Editing a minibinder against a bacterial carbohydrate-binding protein

An arginine sits partway along a beta strand of the target, a bacterial carbohydrate-binding protein. The starting design, an 82-residue minibinder, met it twice, with a backbone hydrogen bond and a tryptophan ring. Nothing here was tested at the bench: all structures and binding effects were computed predictions.

Target sequence: MRKQIIEPAQPRIALVEPNWLDLEQLVQLELTSEAETHLIEAAFTPNENEGWRAGQPGKQTIRLIFEEPHHIKQIRVVFQELAQARTQEFLLSWLSADGLSYQEIVRQQYNFNPPATCQQVEEYTVDLKAVKALELTINPDISNPGAYASLAHLQLGG

Starting binder: MLIIDAYQRDGDGWERVGWTEANLDVDQLIETVLNMPGPAGEVRVEARAADDDDARLELLAYRDPDDPNRWRRVLRRLPADQ

Co-folded model of the target and the binder:
Amino acid sequence: MRKQIIEPAQPRIALVEPNWLDLEQLVQLELTSEAETHLIEAAFTPNENEGWRAGQPGKQTIRLIFEEPHHIKQIRVVFQELAQARTQEFLLSWLSADGLSYQEIVRQQYNFNPPATCQQVEEYTVDLKAVKALELTINPDISNPGAYASLAHLQLGG
Amino acid sequence: MLIIDAYQRDGDGWERVGWTEANLDVDQLIETVLNMPGPAGEVRVEARAADDDDARLELLAYRDPDDPNRWRRVLRRLPADQ
């Protein structure tokens, strides 16, 4: 019996694989909370981690502060919600090495409706020169202040 | 500033699943949209400049009818008729 394994359909392979930074070596972290079972370090590890979860309800802030300014060309963020319908809003902002205030990169609202819409994967092509800090603010549910934020994965590429 | 609305196929129509405001230029938006991971179902994205309703883009992403492991993405500029 003959059997052929065919290559699955792929997005353009000519797309440059981003030079994903080893953020644990490059940044200091500031965050508003973390659950003891879902620490922020889990959001930077690509496999089998459920990522970070907030330790308190409502809006959360995660700030990555670079030891040295970096040029950022790609941002990947992953959110996951498997159990509850909710409308999340997040804001991603950055501070340049010589800047005085954070500048917005992306603000997004997303409707989770498990099981159909239960994962949000965003990749942004950017051109942020001399990034001193990156800030992610998450409102886990615009309609329910008791909801808990989570972040499955965050990657930055140079 | 670009404003991006995202829709997912829902029966005979489209359900809005979210929106994005982004400080990207058009070339960055096109590259971002073309590199999106494959969606769970049919998705339509409309993008426009926040201060210019005449500059609009539409992305359709759908599963290839000839290959269930493949997603197709079609990006086009839309006319300025809202």

The binder's second strand ran alongside the target's, with binder Val17, Trp19, Glu21 and the loop residue Asn23 pairing backbones with target Asn111, Gln109, Arg107 and Ile105, respectively. The binder's first helix rested against target Tyr124 and Thr125, and its Pro37 against target Val121. This design was the first running best.

Mutant 1. Glu21Asp shortened a binder strand residue whose backbone paired with target Arg107. The variant showed far poorer predicted binding and was dropped. It could not be placed reliably on the target. Aspartate keeps the charge but has less reach and suits beta strands less well, which may have unsettled the pairing.

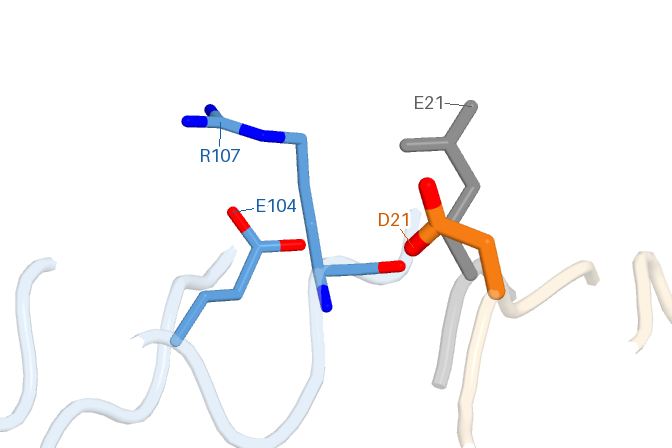
Glu21Asp near target Glu104 and Arg107, with the old side chain in gray, the new one in orange and target residues in blue. Dashes in these pictures mark polar contacts in a single prediction; a bond that most other predictions lack is treated as absent in the text.

Mutant 2. Asp67Ile replaced a binder loop residue that had no lasting contact with the target. Predicted binding went down, and Asp67 stayed. No dependable complex emerged, so contacts could not explain the loss.

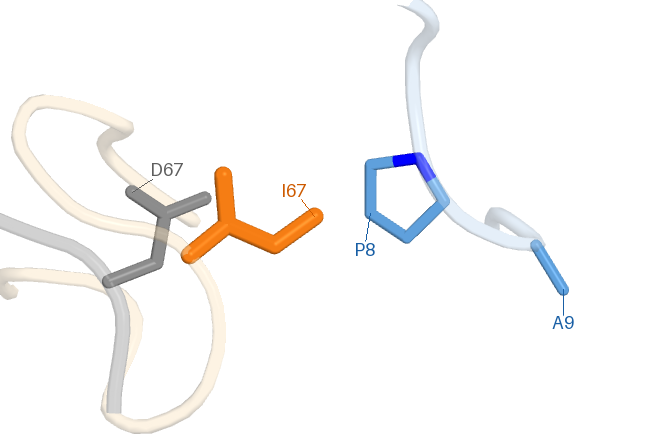
Asp67Ile, shown with target Pro8 and Ala9.

Mutant 3. Arg16Glu reversed the charge of a binder strand residue whose backbone hydrogen-bonded to target Asn111. The edit compromised the computed affinity and was set aside. The binding arrangement became uncertain. Since the original bond did not use the side chain, the cause may have been indirect, perhaps the binder's added negative charge.

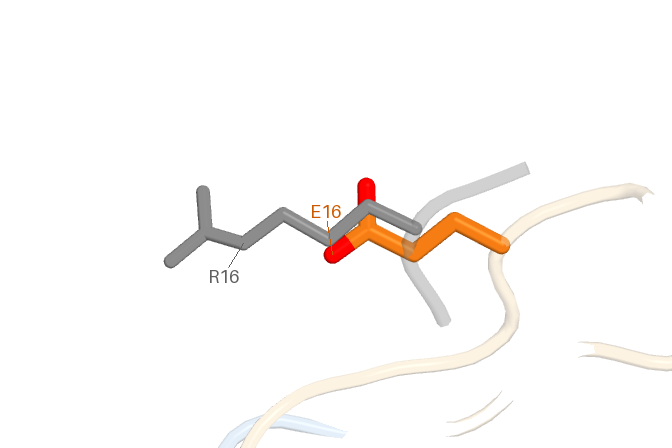
Arg16Glu, with no target residue near enough to be drawn.

Mutant 4. Asn69Gly removed a side chain from a binder loop, at a position with no consistent target partner. It weakened modelled binding and was not kept. The binder found no well-defined position on the target. Glycine might have loosened the loop, but the contacts offered no explanation.

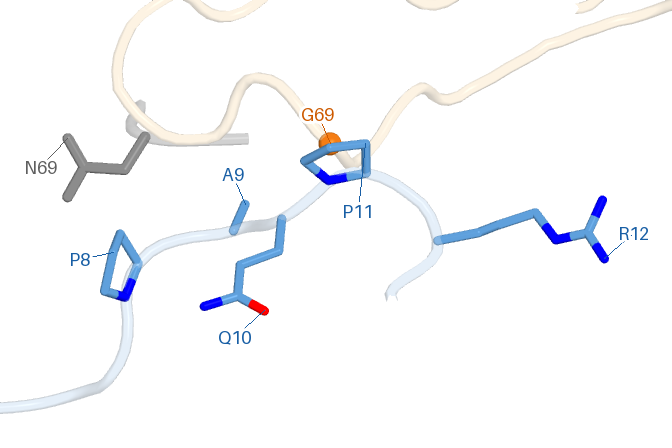
Asn69Gly overlaid on the earlier design's pose, beside target Pro8 through Arg12.

Mutant 5. Glu21Asn/Arg70Lys changed both the binder's backbone partner for target Arg107 and a loop residue that grazed target Ala9. With this pair, the target was expected to be held far more weakly, so the starting design remained the running best. No reliable arrangement was found. Asparagine, like aspartate, is short and a poor strand former, making position 21 a plausible culprit, although neither edit was tested alone.

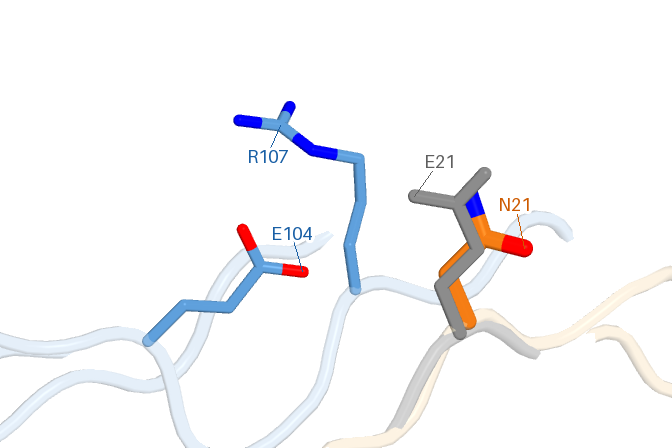
Glu21Asn, shown with target Glu104 and Arg107.

Mutant 6. Met36Gln put an amide in the loop after the binder's first helix, where methionine had made no steady contact. The variant showed far better predicted binding and became the running best. Gln36 lay against target Val121 and hydrogen-bonded to its backbone and to target Glu122. The binder also shifted: its Trp19 gained target Glu89 and Gln108, and its Leu24 met target Tyr124, while its Asn23 lost its hydrogen bonds and Thr20 its packing. Glutamine is about as long as methionine, but its polar tip probably let it anchor to the target's exposed backbone.

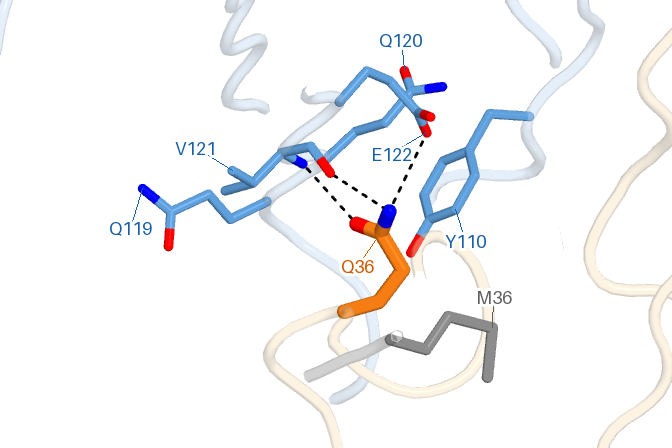
Met36Gln with the old binder overlaid on the new pose, among target Tyr110 and Gln119 through Glu122.

Mutant 7. Gly18Ala/Ala22Gly added a methyl group at one binder strand position and removed one at another. Gly18 had only skimmed target Gln109, Tyr110 and Asn111, while Ala22 had rested on target Val106. Computed binding went down, and the pair was dropped. Ala18 met target Gln108, but Gly22 hardly reached target Ile105 and Val106. Lost packing and a floppier strand could account for this, though the two effects were not separated.

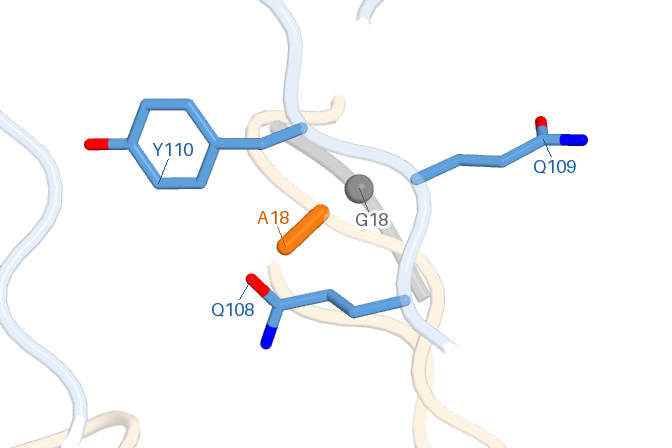
Gly18Ala beside target Gln108, Gln109 and Tyr110.

Mutant 8. Thr32Asn altered a binder helix residue that, in the running best, leaned on target Glu122. It gave an improved predicted affinity and was carried forward with Gln36. Asn32 hydrogen-bonded to the backbone of target Glu123. Its amide extends farther than threonine's hydroxyl, which likely helped it reach the same target strand that Gln36 had engaged.

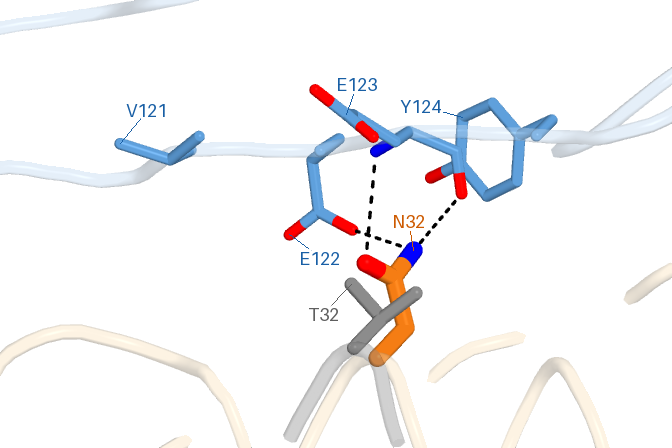
Thr32Asn alongside target Val121 through Tyr124.

Mutant 9. Leu29Tyr enlarged a binder helix residue that just brushed target Tyr124. It greatly weakened modelled binding and was discarded. Tyr29 made only glancing contact with target Gln108. Binder Trp19 lost its packing there, and binder Gln36 and Pro37 lost theirs on target Val121, although binder Arg70 and Trp71 picked up target Gln10. The bulky ring may have nudged the interface out of its close fit.

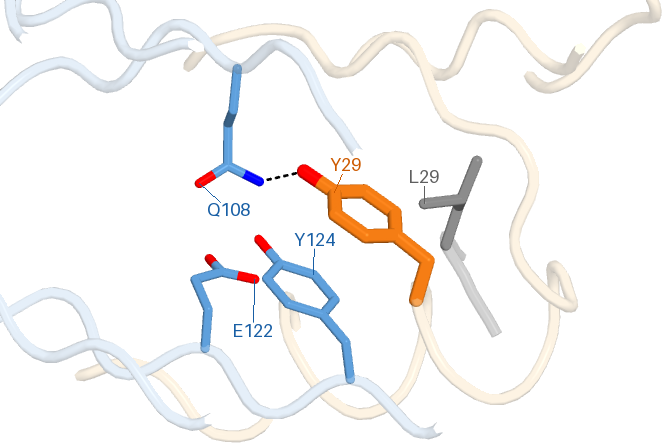
Leu29Tyr among target Gln108, Glu122 and Tyr124.

Mutant 10. Gly18Ala/Gly38Asp replaced two binder glycines, the first lightly touching target Gln109 through Asn111 and the second target Ala116. With both edits, the target was predicted to be held more tightly, and this became the running best. Ala18 now sat against target Tyr110. Asp38 nestled against target Ala116, Thr117 and Cys118 and hydrogen-bonded to the backbones of Cys118 and Gln119. Elsewhere, binder Glu21 gained a salt bridge to target Arg107, while binder Trp19 gave up some contacts. A carboxylate is a good acceptor for backbone NH groups, which may explain part of the gain, but the credit belonged to the pair.

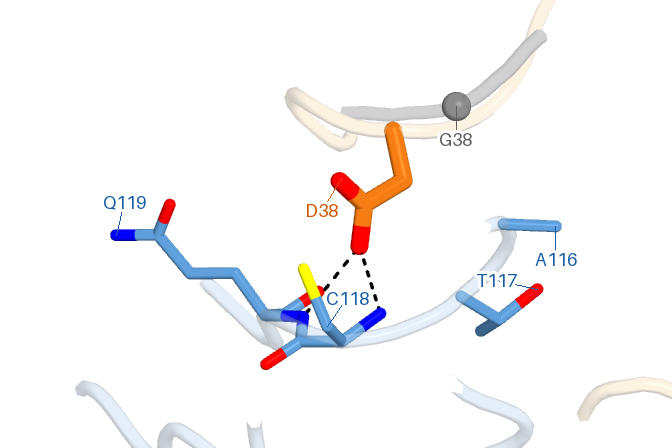
Gly38Asp beside target Ala116 through Gln119.

Mutant 11. Asp38Leu exchanged the binder aspartate lying along target Ala116 through Gln119 for a nonpolar residue of similar shape. The variant showed poorer computed binding, so Asp38 stayed. Leu38 only grazed target Tyr110 and Thr117. The hydrogen bonds at this position vanished, as did binder Glu21's salt bridge and binder Asn32's contacts with target Glu122. This patch seemed to reward hydrogen bonding more than hydrophobic bulk.

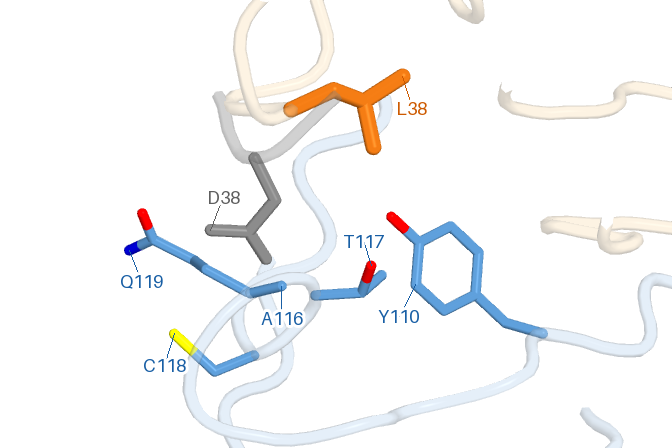
Asp38Leu with target Tyr110 and Ala116 through Gln119.

Mutant 12. Trp19Asn removed the binder ring that lay across target Arg107 and Gln109. Predicted binding fell sharply, and the tryptophan was retained. Asn19 kept the backbone pairing with target Gln109 but none of the packing. The binder shifted, losing the salt bridge to target Arg107 and the contact between its Leu24 and target Tyr124. The broad indole probably steadied the binder by covering long target side chains, which a small amide could not do.

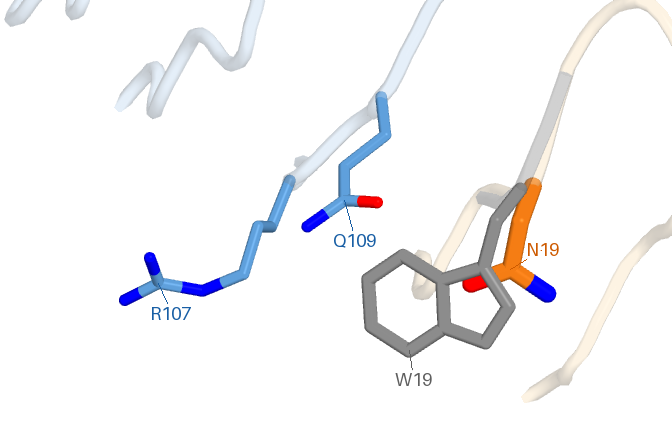
Trp19Asn opposite target Arg107 and Gln109.

Mutant 13. Val17Phe/Gln36Leu changed a binder valine that touched target Tyr110 and paired with Asn111, along with the glutamine bonded to target Val121 and Glu122. Together they severely compromised the modelled affinity, and neither was kept. Phe17 preserved the valine's contacts. Leu36 traded hydrogen bonds for packing against target Tyr110 and Gln120, and neighboring binder Pro37 and Asp38 lost some packing. That pointed toward the missing amide, though a cost from phenylalanine could not be excluded.

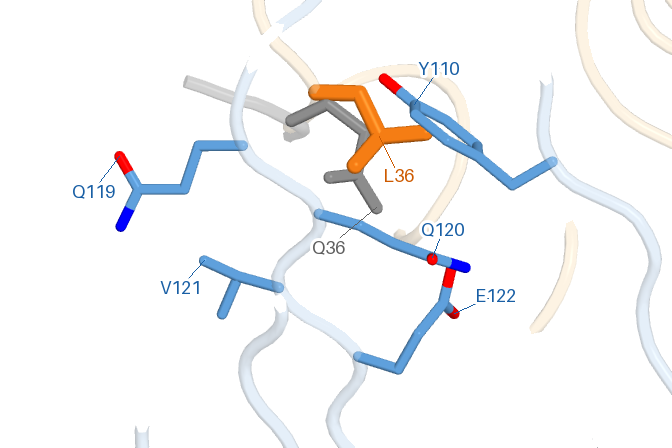
Gln36Leu among target Tyr110 and Gln119 through Glu122.

Mutant 14. Glu15Gly stripped the side chain from a binder strand residue that scarcely reached target Asn113. It had essentially no effect on predicted binding, and the running best kept Glu15. Gly15 made no persistent target contact, suggesting that this position at the rim contributed little.

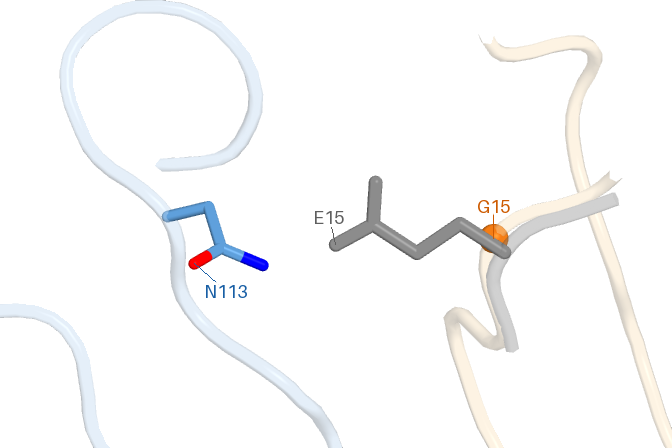
Glu15Gly near target Asn113.

Mutant 15. Ala22Val enlarged the binder side chain resting on target Val106. With this edit, the target was expected to be held more weakly, so alanine stayed. Val22 touched the same partner, leaving the loss unexplained by contacts. The space may simply have suited a methyl group better than a branched side chain.

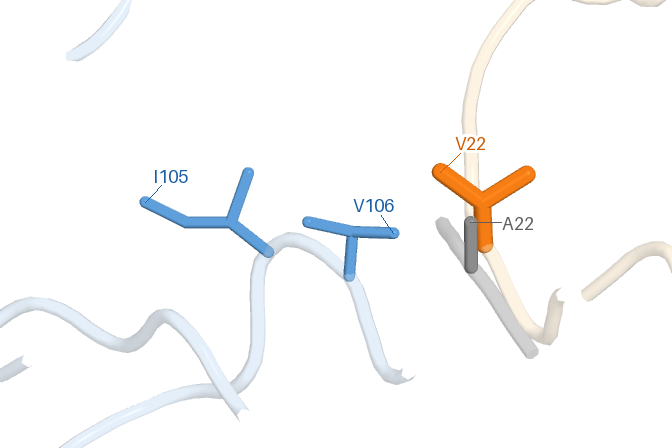
Ala22Val beside target Ile105 and Val106.

Mutant 16. Asn23Phe/Asp38Ile made two binder loop residues hydrophobic. Asn23 had paired backbones with target Ile105, and Asp38 had bonded to target Cys118 and Gln119. The variant showed far poorer predicted binding and was rejected. It yielded no trustworthy complex to inspect. Losing the aspartate's hydrogen bonds plausibly hurt, as with leucine, but the share due to Phe23 was unknown.

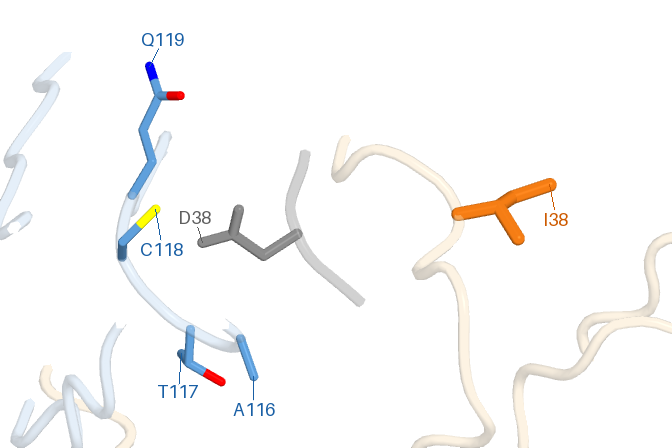
Asp38Ile overlaid on the earlier design's pose, beside target Ala116 through Gln119.

The best design overall was mutant 10, carrying Gly18Ala/Thr32Asn/Met36Gln/Gly38Asp. Its predicted binding was far better than that of the start, and its interface was modelled with confidence.

Final binder: MLIIDAYQRDGDGWERVAWTEANLDVDQLIENVLNQPDPAGEVRVEARAADDDDARLELLAYRDPDDPNRWRRVLRRLPADQ

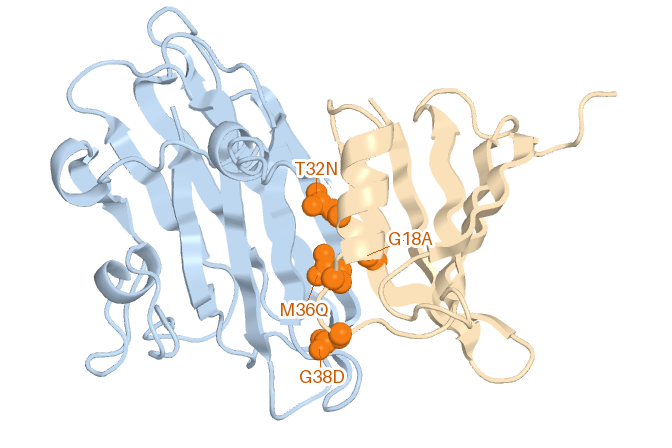
The final complex, with the target in pale blue, the binder in pale orange and the side chains that differ from the start as orange spheres.

Against this target, the predictions favored a binder that engaged two stretches of backbone. The first, target Ile105 through Asn111, paired with binder positions 16 to 23, and side chains mattered there too. The preferred set was a broad aromatic at 19 over target Arg107 and Gln109, a glutamate at 21 within reach of Arg107, and a small alanine at 22 against target Val106. Alanine at 18 fitted against target Tyr110, though its benefit was never isolated.

The second stretch, target Ala116 through Thr125, favored polar binder side chains able to hydrogen-bond to its backbone: asparagine at 32, glutamine at 36 and aspartate at 38. The predictions argued against hydrophobic residues at 36 and 38, shorter side chains at 19 and 21, and extra bulk at 22 and 29. They also discouraged reversing the charge at 16, or assuming that loop positions such as 67 and 69 were free to change because they lacked a steady partner on the target.